# Designing a minibinder for a PilZ protein

A phenylalanine sits in a helix near the C-terminus of the target, an aromatic ring with glutamates and aliphatic residues for neighbors. The target is a type IV pilus assembly PilZ protein from Desulfovibrionaceae, or possibly one domain of it.

Target sequence: MTGNKRKSTRVDAGFEAYVTVGDVVIPVATKNISLKGALLEGCDDCLVGTKAELHIPLSPAVRIVTEGEILRAANNETAMIFSEMDELSFTFLHRLVQLNTKDPDAVNEELMEIFEKL

Starting binder, 70 residues: RFRLKWNKKGMAKALFRIMALDFKEAMEDNSGKEISESTLKKYKKMLKLLKKLDPEMAEEFEKMLEEFLQ

A model of the two together, with the target as the first chain:
């Protein structure tokens, strides 16, 4: 219960991924993910406040790519808040969260809130 | 504060894809016969938002929904 915030539904989904900062590629894994951010492992050396890209290849033809900012990185937990992704990545992210949640109505409300704030 | 930043076209594409996938799954679950009143209210709410983003895509979904309801 304690991980669930009013503004963001998180699902415990462990995906192999990587973070890029400029030309540097850092293999990571997700510990959880929401429509607005992710908790990662493998990125303790990521600098707080840094803009980075998270790449989650789900299949040969399906990947989520999102830009975000590192909010904290310690104890094999790195928090990233998303700032920009294309429409296809968002569609896949929404589907991923929707399929893994026990509260799909909350996820739909979060979706509507995101689109209402143009 | 962070927000997702997209242009309106990108946002419209994402919303339309989400709506269309959900509609297709709903039709498969009901053998293409009926959509519940609560589900219809959900689509109408999403359509209002889609109209603000891309009226042409909203019209396309409205046509899909109207054709099914007939």
């Amino acid at each position: 219960m304690t991980g669930n915030k009013r503004k963001s539904t998180r699902v415990d989904a462990g995906f192999e991924a990587y973070v890029t900062v400029g030309d540097v590629v850092i293999p990571v894994a997700t510990k959880n993910i929401s429509l607005k951010g992710a908790l990662l492992e493998g990125c303790d050396d990521c600098l707080v406040g840094t803009k980075a890209e998270l790449h989650i290849p789900l299949s040969p033809a399906v990947r989520i790519v999102t830009e975000g900012e590192i909010l904290r990185a310690a104890n094999n937990e790195t928090a990233m808040i998303f700032s920009e992704m294309d429409e296809l990545s968002f569609t896949f992210l929404h589907r991923l969260v929707q399929l893994n949640t026990k509260d799909p109505d909350a996820v739909n409300e979060e979706l509507m809130e995101i689109f209402e704030k143009l | 504060r962070f927000r997702l930043k997209w242009n309106k076209k990108g946002m419209a594409k994402a919303l339309f894809r989400i709506m269309a996938l959900d509609f297709k799954e709903a039709m498969e679950d009901n053998s293409g016969k009926e959509i519940s009143e609560s589900t219809l209210k959900k689509y109408k709410k999403m359509l209002k938002l889609l109209k603000k983003l891309d009226p042409e895509m909203a019209e396309e979904f409205e046509k899909m929904l109207e054709e099914f309801l007939q």

The structures here are models, so every effect on binding is a prediction rather than a measurement. The starting binder has no reliably modeled placement on the target. Each round makes substitutions in the running best, initially this starting design, and is compared with it.

## Round 1: Lys45Arg and Leu53Phe

What do two substitutions in the binder's second helix do? They are predicted to improve binding, and the design becomes the running best. A defined interface appears: Arg45 forms a salt bridge with target Glu109 and lies against Met112, while Phe53 meets target Phe115 and Leu118. Both pairings make chemical sense, though neither substitution can take sole credit.

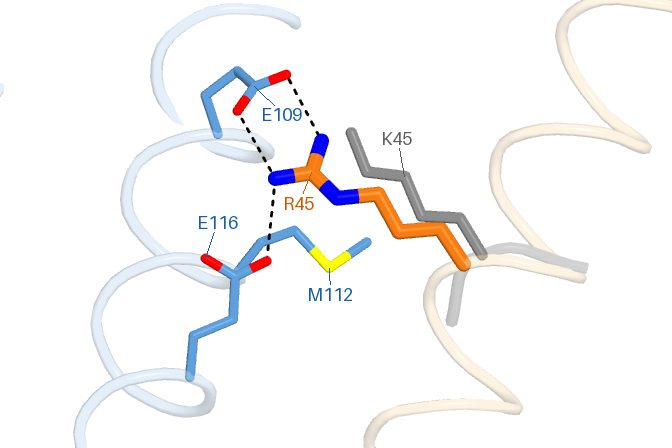
Lys45Arg is shown beside target Glu109, Met112 and Glu116, with the old side chain gray, the new one orange and target residues blue. Here and below, any dashes link polar atoms that lie close in one sampled model; only those that persist from model to model count as bonds in the text.

## Round 2: Phe2Arg, Leu4Arg and Leu21Trp

How does the binder fare with two new arginines in its N-terminal loop and a tryptophan in its first helix? The set is predicted to be neutral and is not kept. Position 2 has no lasting contact either way, and position 4 merely shifts from grazing target Met85 to grazing Ser83 and Glu84. Trp21 adds target Thr91 to leucine's contact with Arg95, without evident gain.

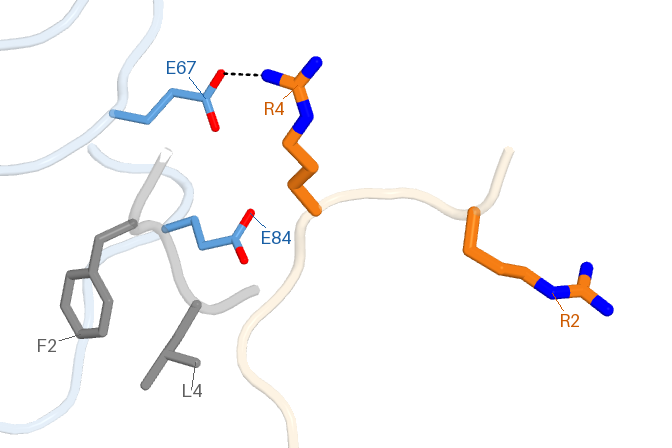
Leu4Arg and Phe2Arg are shown with target Glu67 and Glu84, the old binder laid onto the new pose.

## Round 3: Lys13Ile

What follows when a first-helix lysine becomes isoleucine? The substitution is predicted to be tolerated, leaving the running best unchanged. Lys13 rests against target Glu87, which isoleucine only brushes, and binder Trp6 gains a hydrogen bond to the target's Met85 backbone. A positive charge seems dispensable here.

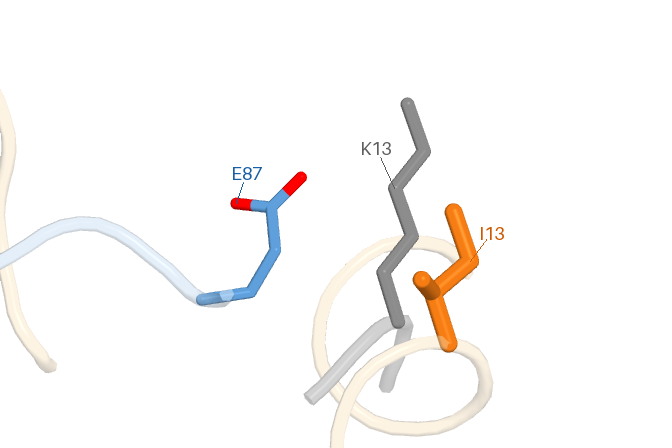
Lys13Ile is shown beside target Glu87.

## Round 4: Ala12Met, Leu15Asp and Phe53Ser

What is the effect of changing both helices at once? This design is far less likely to bind, by the model, and is discarded. It has no dependable placement. Ala12 makes no sustained contact in the running best, but Leu15 touches target Phe115, and Phe53 covers Phe115 and Leu118. Putting aspartate and serine against that nonpolar patch is the likely cause.

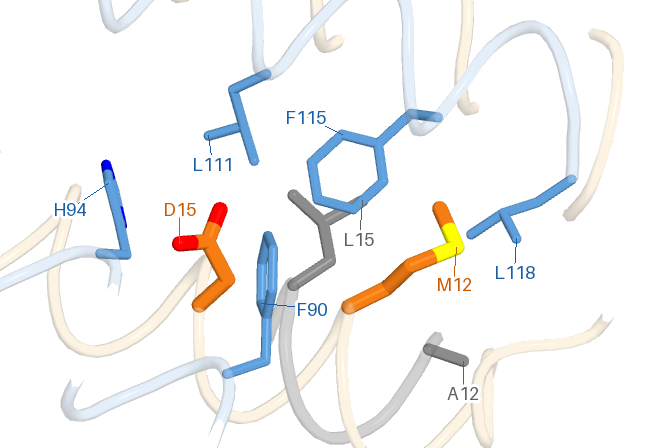
Leu15Asp and Ala12Met are shown with target Phe90, His94, Leu111, Phe115 and Leu118.

## Round 5: Glu25Gln

What happens when this first-helix acid becomes an amide? Predicted affinity is about the same, and Glu25 stays. Its salt bridge with target Arg95 disappears, and glutamine finds no regular partner. The ion pair apparently contributes little, perhaps because water competes for both charges.

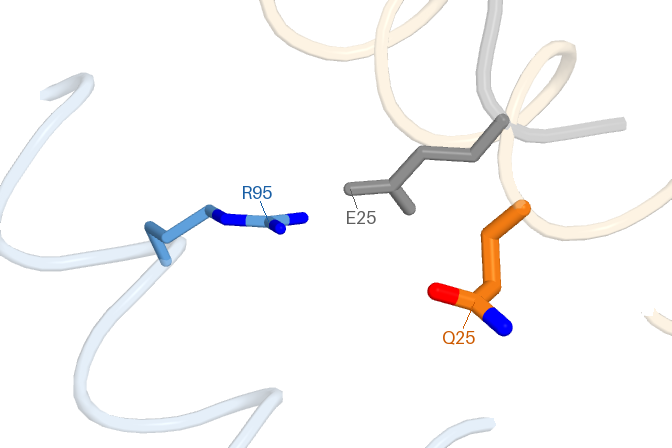
Glu25Gln is shown beside target Arg95.

## Round 6: Met11Ala and Ser38Lys

How do a smaller residue in the first helix and a lysine in the second perform? They are predicted to be strongly advantageous, and both enter the running best. Met11 contacts target Phe115 and Leu118, whereas alanine retains only Phe115. Lys38 forms a salt bridge with target Asp105, where serine has no steady partner.

Binder Ala14 also reaches target Phe115, and binder Trp6 hydrogen-bonds to the target's Met85 backbone. Less bulk may let the first helix settle closer, but that effect cannot be separated from the new charge pair.

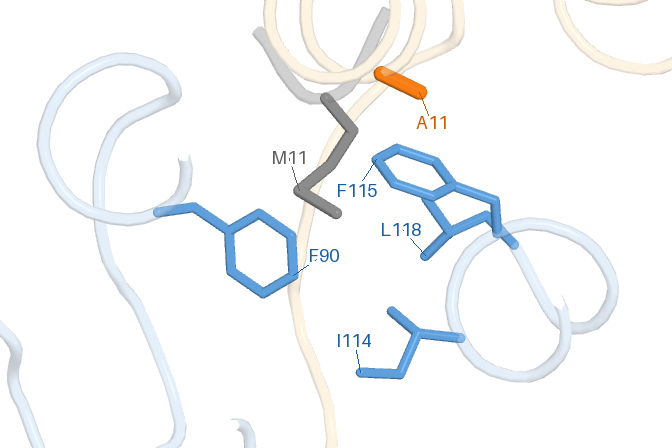
Met11Ala is shown with target Phe90, Ile114, Phe115 and Leu118.

## Round 7: Ile18Thr

What comes of exchanging one β-branched residue for another in the first helix? The substitution is predicted to be severely damaging, so Ile18 stays. Isoleucine nestles among target Phe90, Thr91, His94 and Leu111; with threonine, the model cannot place the binder convincingly. Threonine is smaller and carries a hydroxyl, so it probably underfills this largely nonpolar site and is costly to bury.

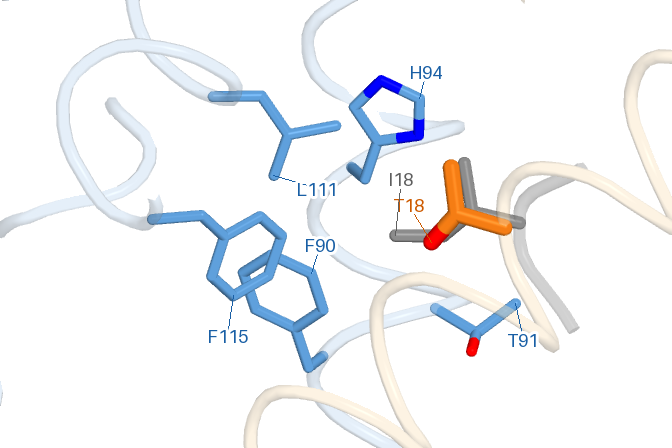
Ile18Thr is shown with target Phe90, Thr91, His94, Leu111 and Phe115.

## Round 8: Phe2Leu and Glu25Gln

Does anything change when Gln25 is paired with a leucine in the N-terminal loop? The pair is predicted to be neutral and is not adopted. Phe2 now contacts target Lys36, Ile81, Phe82 and Ile114, of which leucine keeps only Phe82. Gln25 trades the salt bridge with target Arg95 for a glancing touch. Neither loss seems important at this stage.

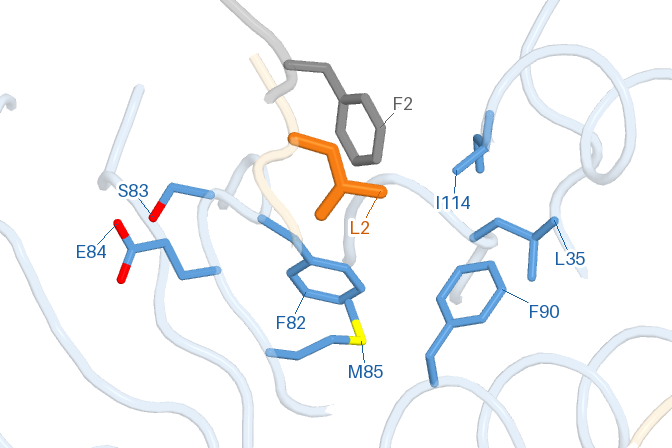
Phe2Leu is shown with target Leu35, Phe82, Ser83, Glu84, Met85, Phe90 and Ile114.

## Round 9: Lys13Asn and Phe53Thr

What does a small polar residue in each helix do? The combination is predicted to impair binding greatly and is dropped. No reliable complex remains, so Lys13's contact with target Glu87 and Phe53's with target Phe115 and Leu118 are gone. Position 13 accepts isoleucine in round 3, which points toward the missing ring, although asparagine could also destabilize the helix.

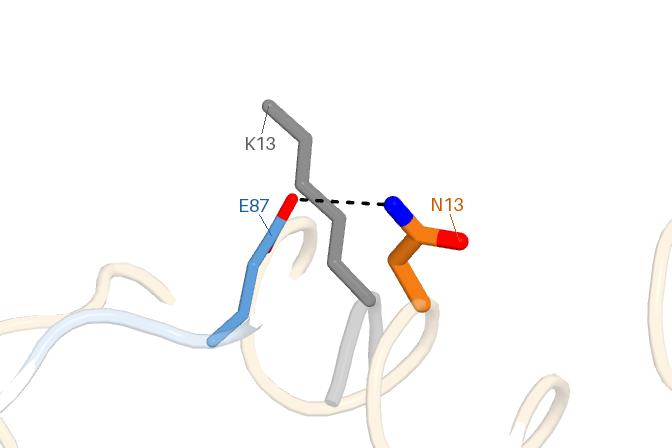
Lys13Asn is shown beside target Glu87.

## Round 10: Leu4Ala, Arg17Met and Phe53Tyr

How does the design respond to one substitution in the loop and one in each helix? Predicted affinity is much lower, and the running best stands. Leu4 lies against target Phe90, while alanine only skims Ser83 and Met85. Met17 preserves arginine's contacts with target Leu88 and Thr91. Tyr53 hydrogen-bonds to the target's Phe115 backbone in place of phenylalanine's packing with Phe115 and Leu118. Lost nonpolar contact at position 4, 53 or both probably outweighs the new bond.

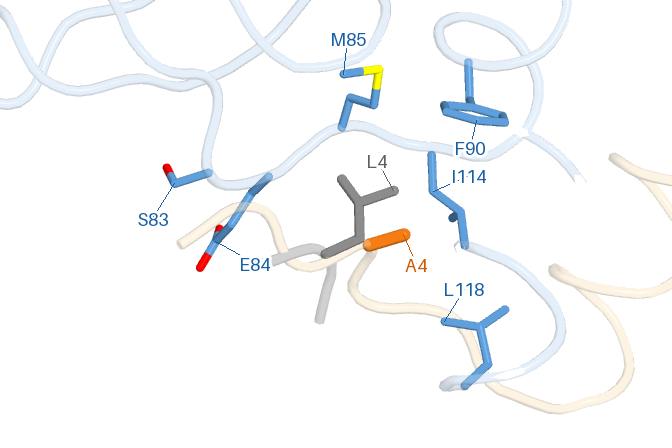
Leu4Ala is shown with target Ser83, Glu84, Met85, Phe90, Ile114 and Leu118.

## Round 11: Arg45Tyr

What does an aromatic side chain do at this second-helix position? It is predicted to be deleterious, and Arg45 is retained. Arginine forms salt bridges with target Glu109 and Glu116 while lying along Met112. Tyrosine keeps the Met112 contact and both touches and hydrogen-bonds to Glu116. A neutral hydroxyl appears to be a poor replacement for a positive charge between these acids.

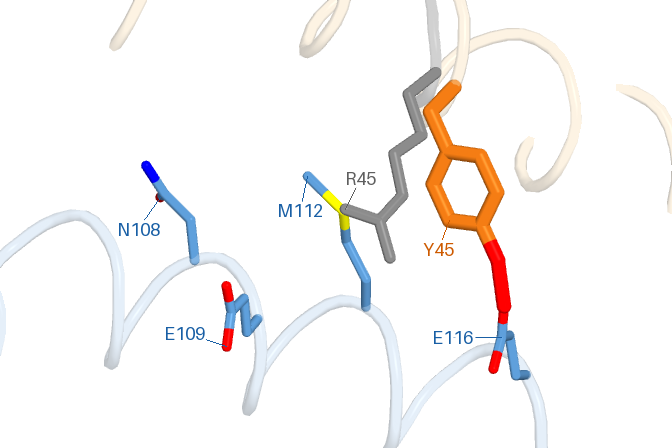
Arg45Tyr is shown with target Asn108, Glu109, Met112 and Glu116.

## Round 12: Trp6His

What follows from a smaller ring in the N-terminal loop? The design is more likely to bind, by the model, and becomes the running best. Trp6 hydrogen-bonds to the target's Met85 backbone and contacts Phe90, Phe115 and Leu118, while histidine merely grazes Glu87.

Those losses cannot explain the gain, but changes nearby may. Binder Phe2 now meets target Ser83 and Phe90, and binder Arg3 makes a backbone-to-backbone hydrogen bond with Ser83. Removing the indole plausibly lets the loop lie along the target's strand.

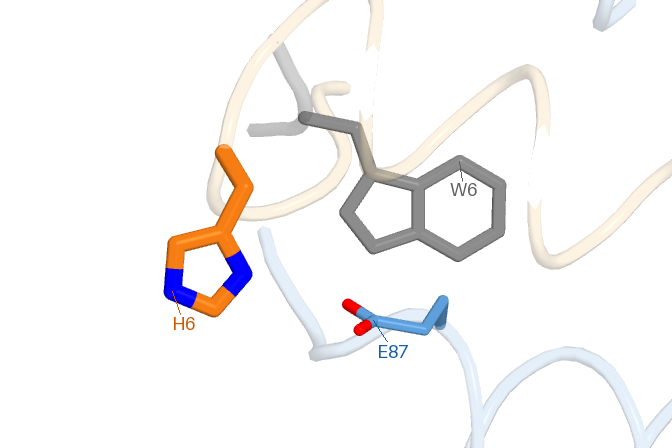
Trp6His is shown beside target Glu87, the old binder laid onto the new pose.

## Round 13: Leu4Met, Arg17Met and Glu25Asp

What do two methionines and a shorter acid do to the loop and first helix? Predicted affinity is higher, and all three are carried forward. Leu4 by now contacts target Met85, Phe90, Phe115 and Leu118; methionine exchanges Met85 for Asp86 and Glu87 and keeps the rest. Met17 settles onto target Glu87, Leu88 and Thr91, which arginine only brushes. Asp25 maintains the salt bridge with target Arg95.

Binder Phe2 shifts from target Phe82 to Glu84, and binder Leu21 loses its packing with target Arg95. Flexible nonpolar side chains may fit this surface better, though no substitution is isolated.

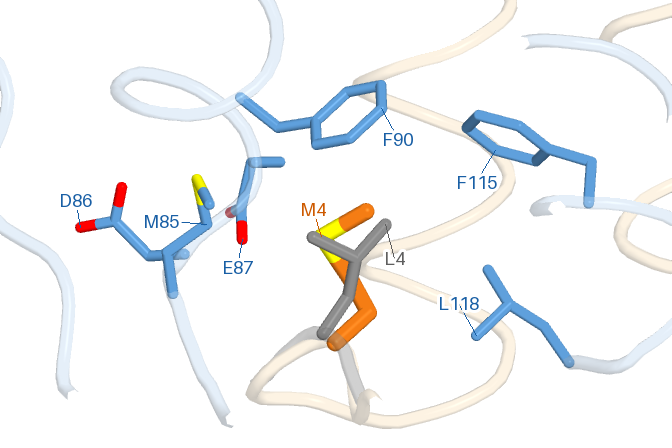
Leu4Met is shown with target Met85, Asp86, Glu87, Phe90, Phe115 and Leu118.

## Round 14: Arg3Asn and Lys52Arg

How do substitutions in the loop and second helix combine? They are predicted to be tolerated, and the running best is unchanged. Asn3 gives up arginine's packing and salt bridge with target Glu84, but keeps the backbone bond to Ser83 and adds one to Met85. Arg52 hydrogen-bonds to the target's Glu116 backbone, losing lysine's bond to Leu118. At position 3, backbone pairing may matter more than charge.

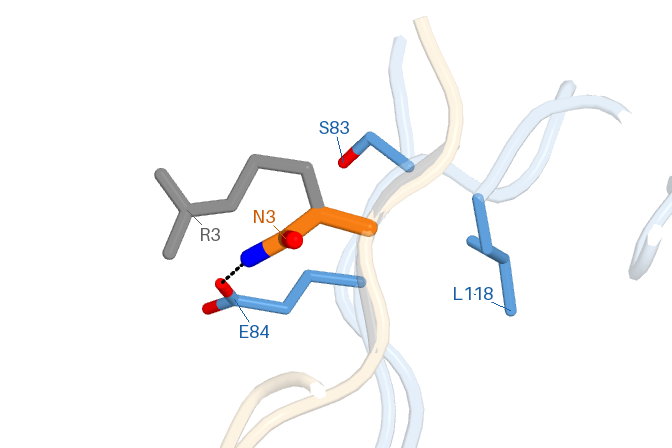
Arg3Asn is shown with target Ser83, Glu84 and Leu118.

## Round 15: Lys5Asn and Ala11Leu

What happens with asparagine in the loop and a larger residue at position 11? The pair is predicted to be highly deleterious and is set aside. Lys5 lies along target Glu84, Met85 and Asp86 and pairs with the Met85 backbone; asparagine instead hydrogen-bonds to Glu87. Leu11 adds target Leu118 to alanine's Phe115 contact.

Binder Leu21 regains target Arg95, but binder Phe2 loses target Ser83, Glu84 and Leu118. Either substitution could be displacing the loop, and crowding at position 11 would agree with round 6.

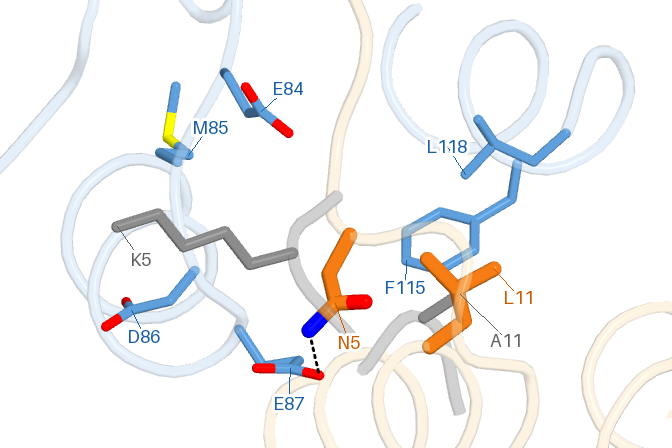
Lys5Asn and Ala11Leu are shown with target Glu84, Met85, Asp86, Glu87, Phe115 and Leu118.

## Round 16: Arg3Tyr and Ile18Val

How does a loop tyrosine fare alongside a first-helix valine? Together they are predicted to impair binding, and neither is kept. Tyr3 loses the target's Glu84 but pairs with the backbone of Ser83 and Met85, as the tolerated asparagine does. Val18 retains target His94 while losing Phe90, Thr91 and Leu111, and binder Phe2 also loses Phe90. Valine is the likelier cause, suggesting that position 18 needs size as well as nonpolar character.

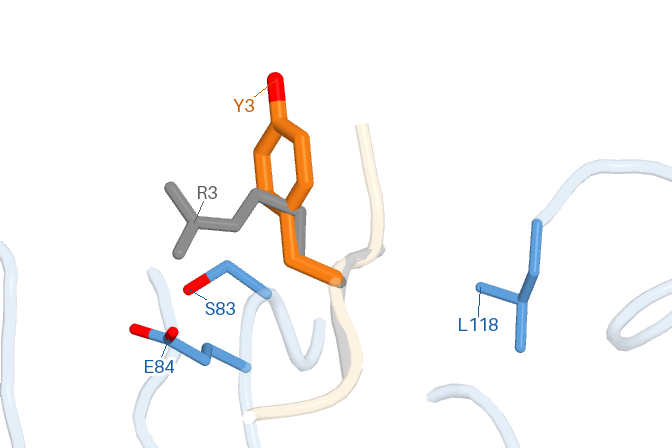
Arg3Tyr is shown with target Ser83, Glu84 and Leu118.

## Round 17: Arg45Lys and Phe53Ile

What do lysine and isoleucine do in the second helix? They make the design less likely to bind, by the model, so the running best holds. Lys45 loses the salt bridge with target Glu109 and only grazes Met112. Ile53 loses target Leu118 and scarcely reaches Phe115. Binder Met4 also leaves target Leu118, and binder Lys52 loses its bond to the target's Glu116 backbone. Preserving charge and hydrophobicity seems insufficient without the reach of arginine, phenylalanine or both.

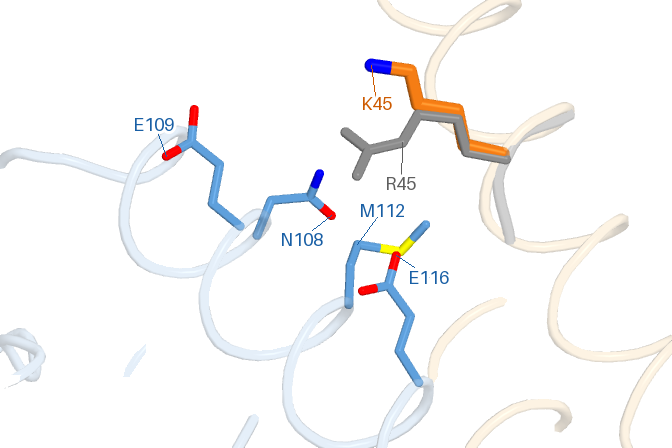
Arg45Lys is shown with target Asn108, Glu109, Met112 and Glu116.

## Round 18: Leu21Ile and Leu49Glu

What results from replacing a leucine in each helix? The pair is predicted to be neutral and is not carried forward. Ile21 rests on target Arg95, where leucine only brushes Thr91 and Arg95. Glu49 keeps leucine's contacts with target Met112 and Glu116, but loses Phe115 and brings a like charge near Glu116. Binder Ala14 also loses target Phe115, and binder Lys52 its bond to the target's Glu116 backbone. The contacts do not explain why this costs so little.

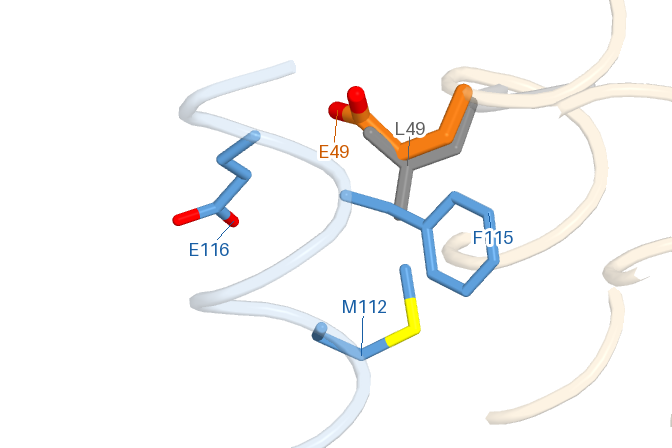
Leu49Glu is shown with target Met112, Phe115 and Glu116.

## The best design

The overall best comes from round 13 and carries Leu4Met, Trp6His, Met11Ala, Arg17Met, Glu25Asp, Ser38Lys, Lys45Arg and Leu53Phe. Its interface is confidently modeled, and it is predicted to be far more likely to bind than the start.

Final sequence: RFRMKHNKKGAAKALFMIMALDFKDAMEDNSGKEISEKTLKKYKRMLKLLKKFDPEMAEEFEKMLEEFLQ

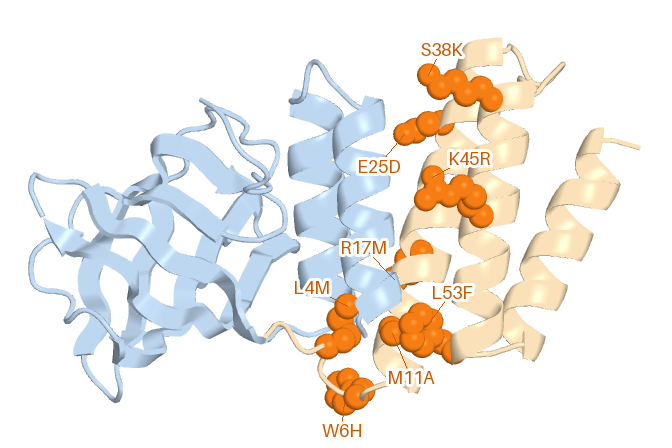
The final complex is shown with the target pale blue, the binder pale orange and side chains that differ from the start as orange spheres.

## What this target wants

The predictions favor nonpolar cover over target Phe90, Leu111, Phe115 and Leu118, supplied by binder Met4, Leu15, Ile18 and Phe53, with Met17 alongside on target Leu88 and Thr91. Isoleucine at position 18 has the most direct support. Phenylalanine at 53 is also favored, though every alternative comes with other substitutions.

They also favor room for the binder's loop to pair with the backbone of target Ser83 and Met85, through positions 3 and 5. Histidine rather than tryptophan at position 6, and probably alanine at 11, appear to provide it. Among charges, the models favor Arg45 facing target Glu109 and possibly Lys38 facing target Asp105, while those at binder positions 3, 13 and 25 look optional.

The predictions argue against small or polar residues on the nonpolar patch, bulk that crowds the loop, and giving up packing or the Arg45 charge for a hydrogen bond.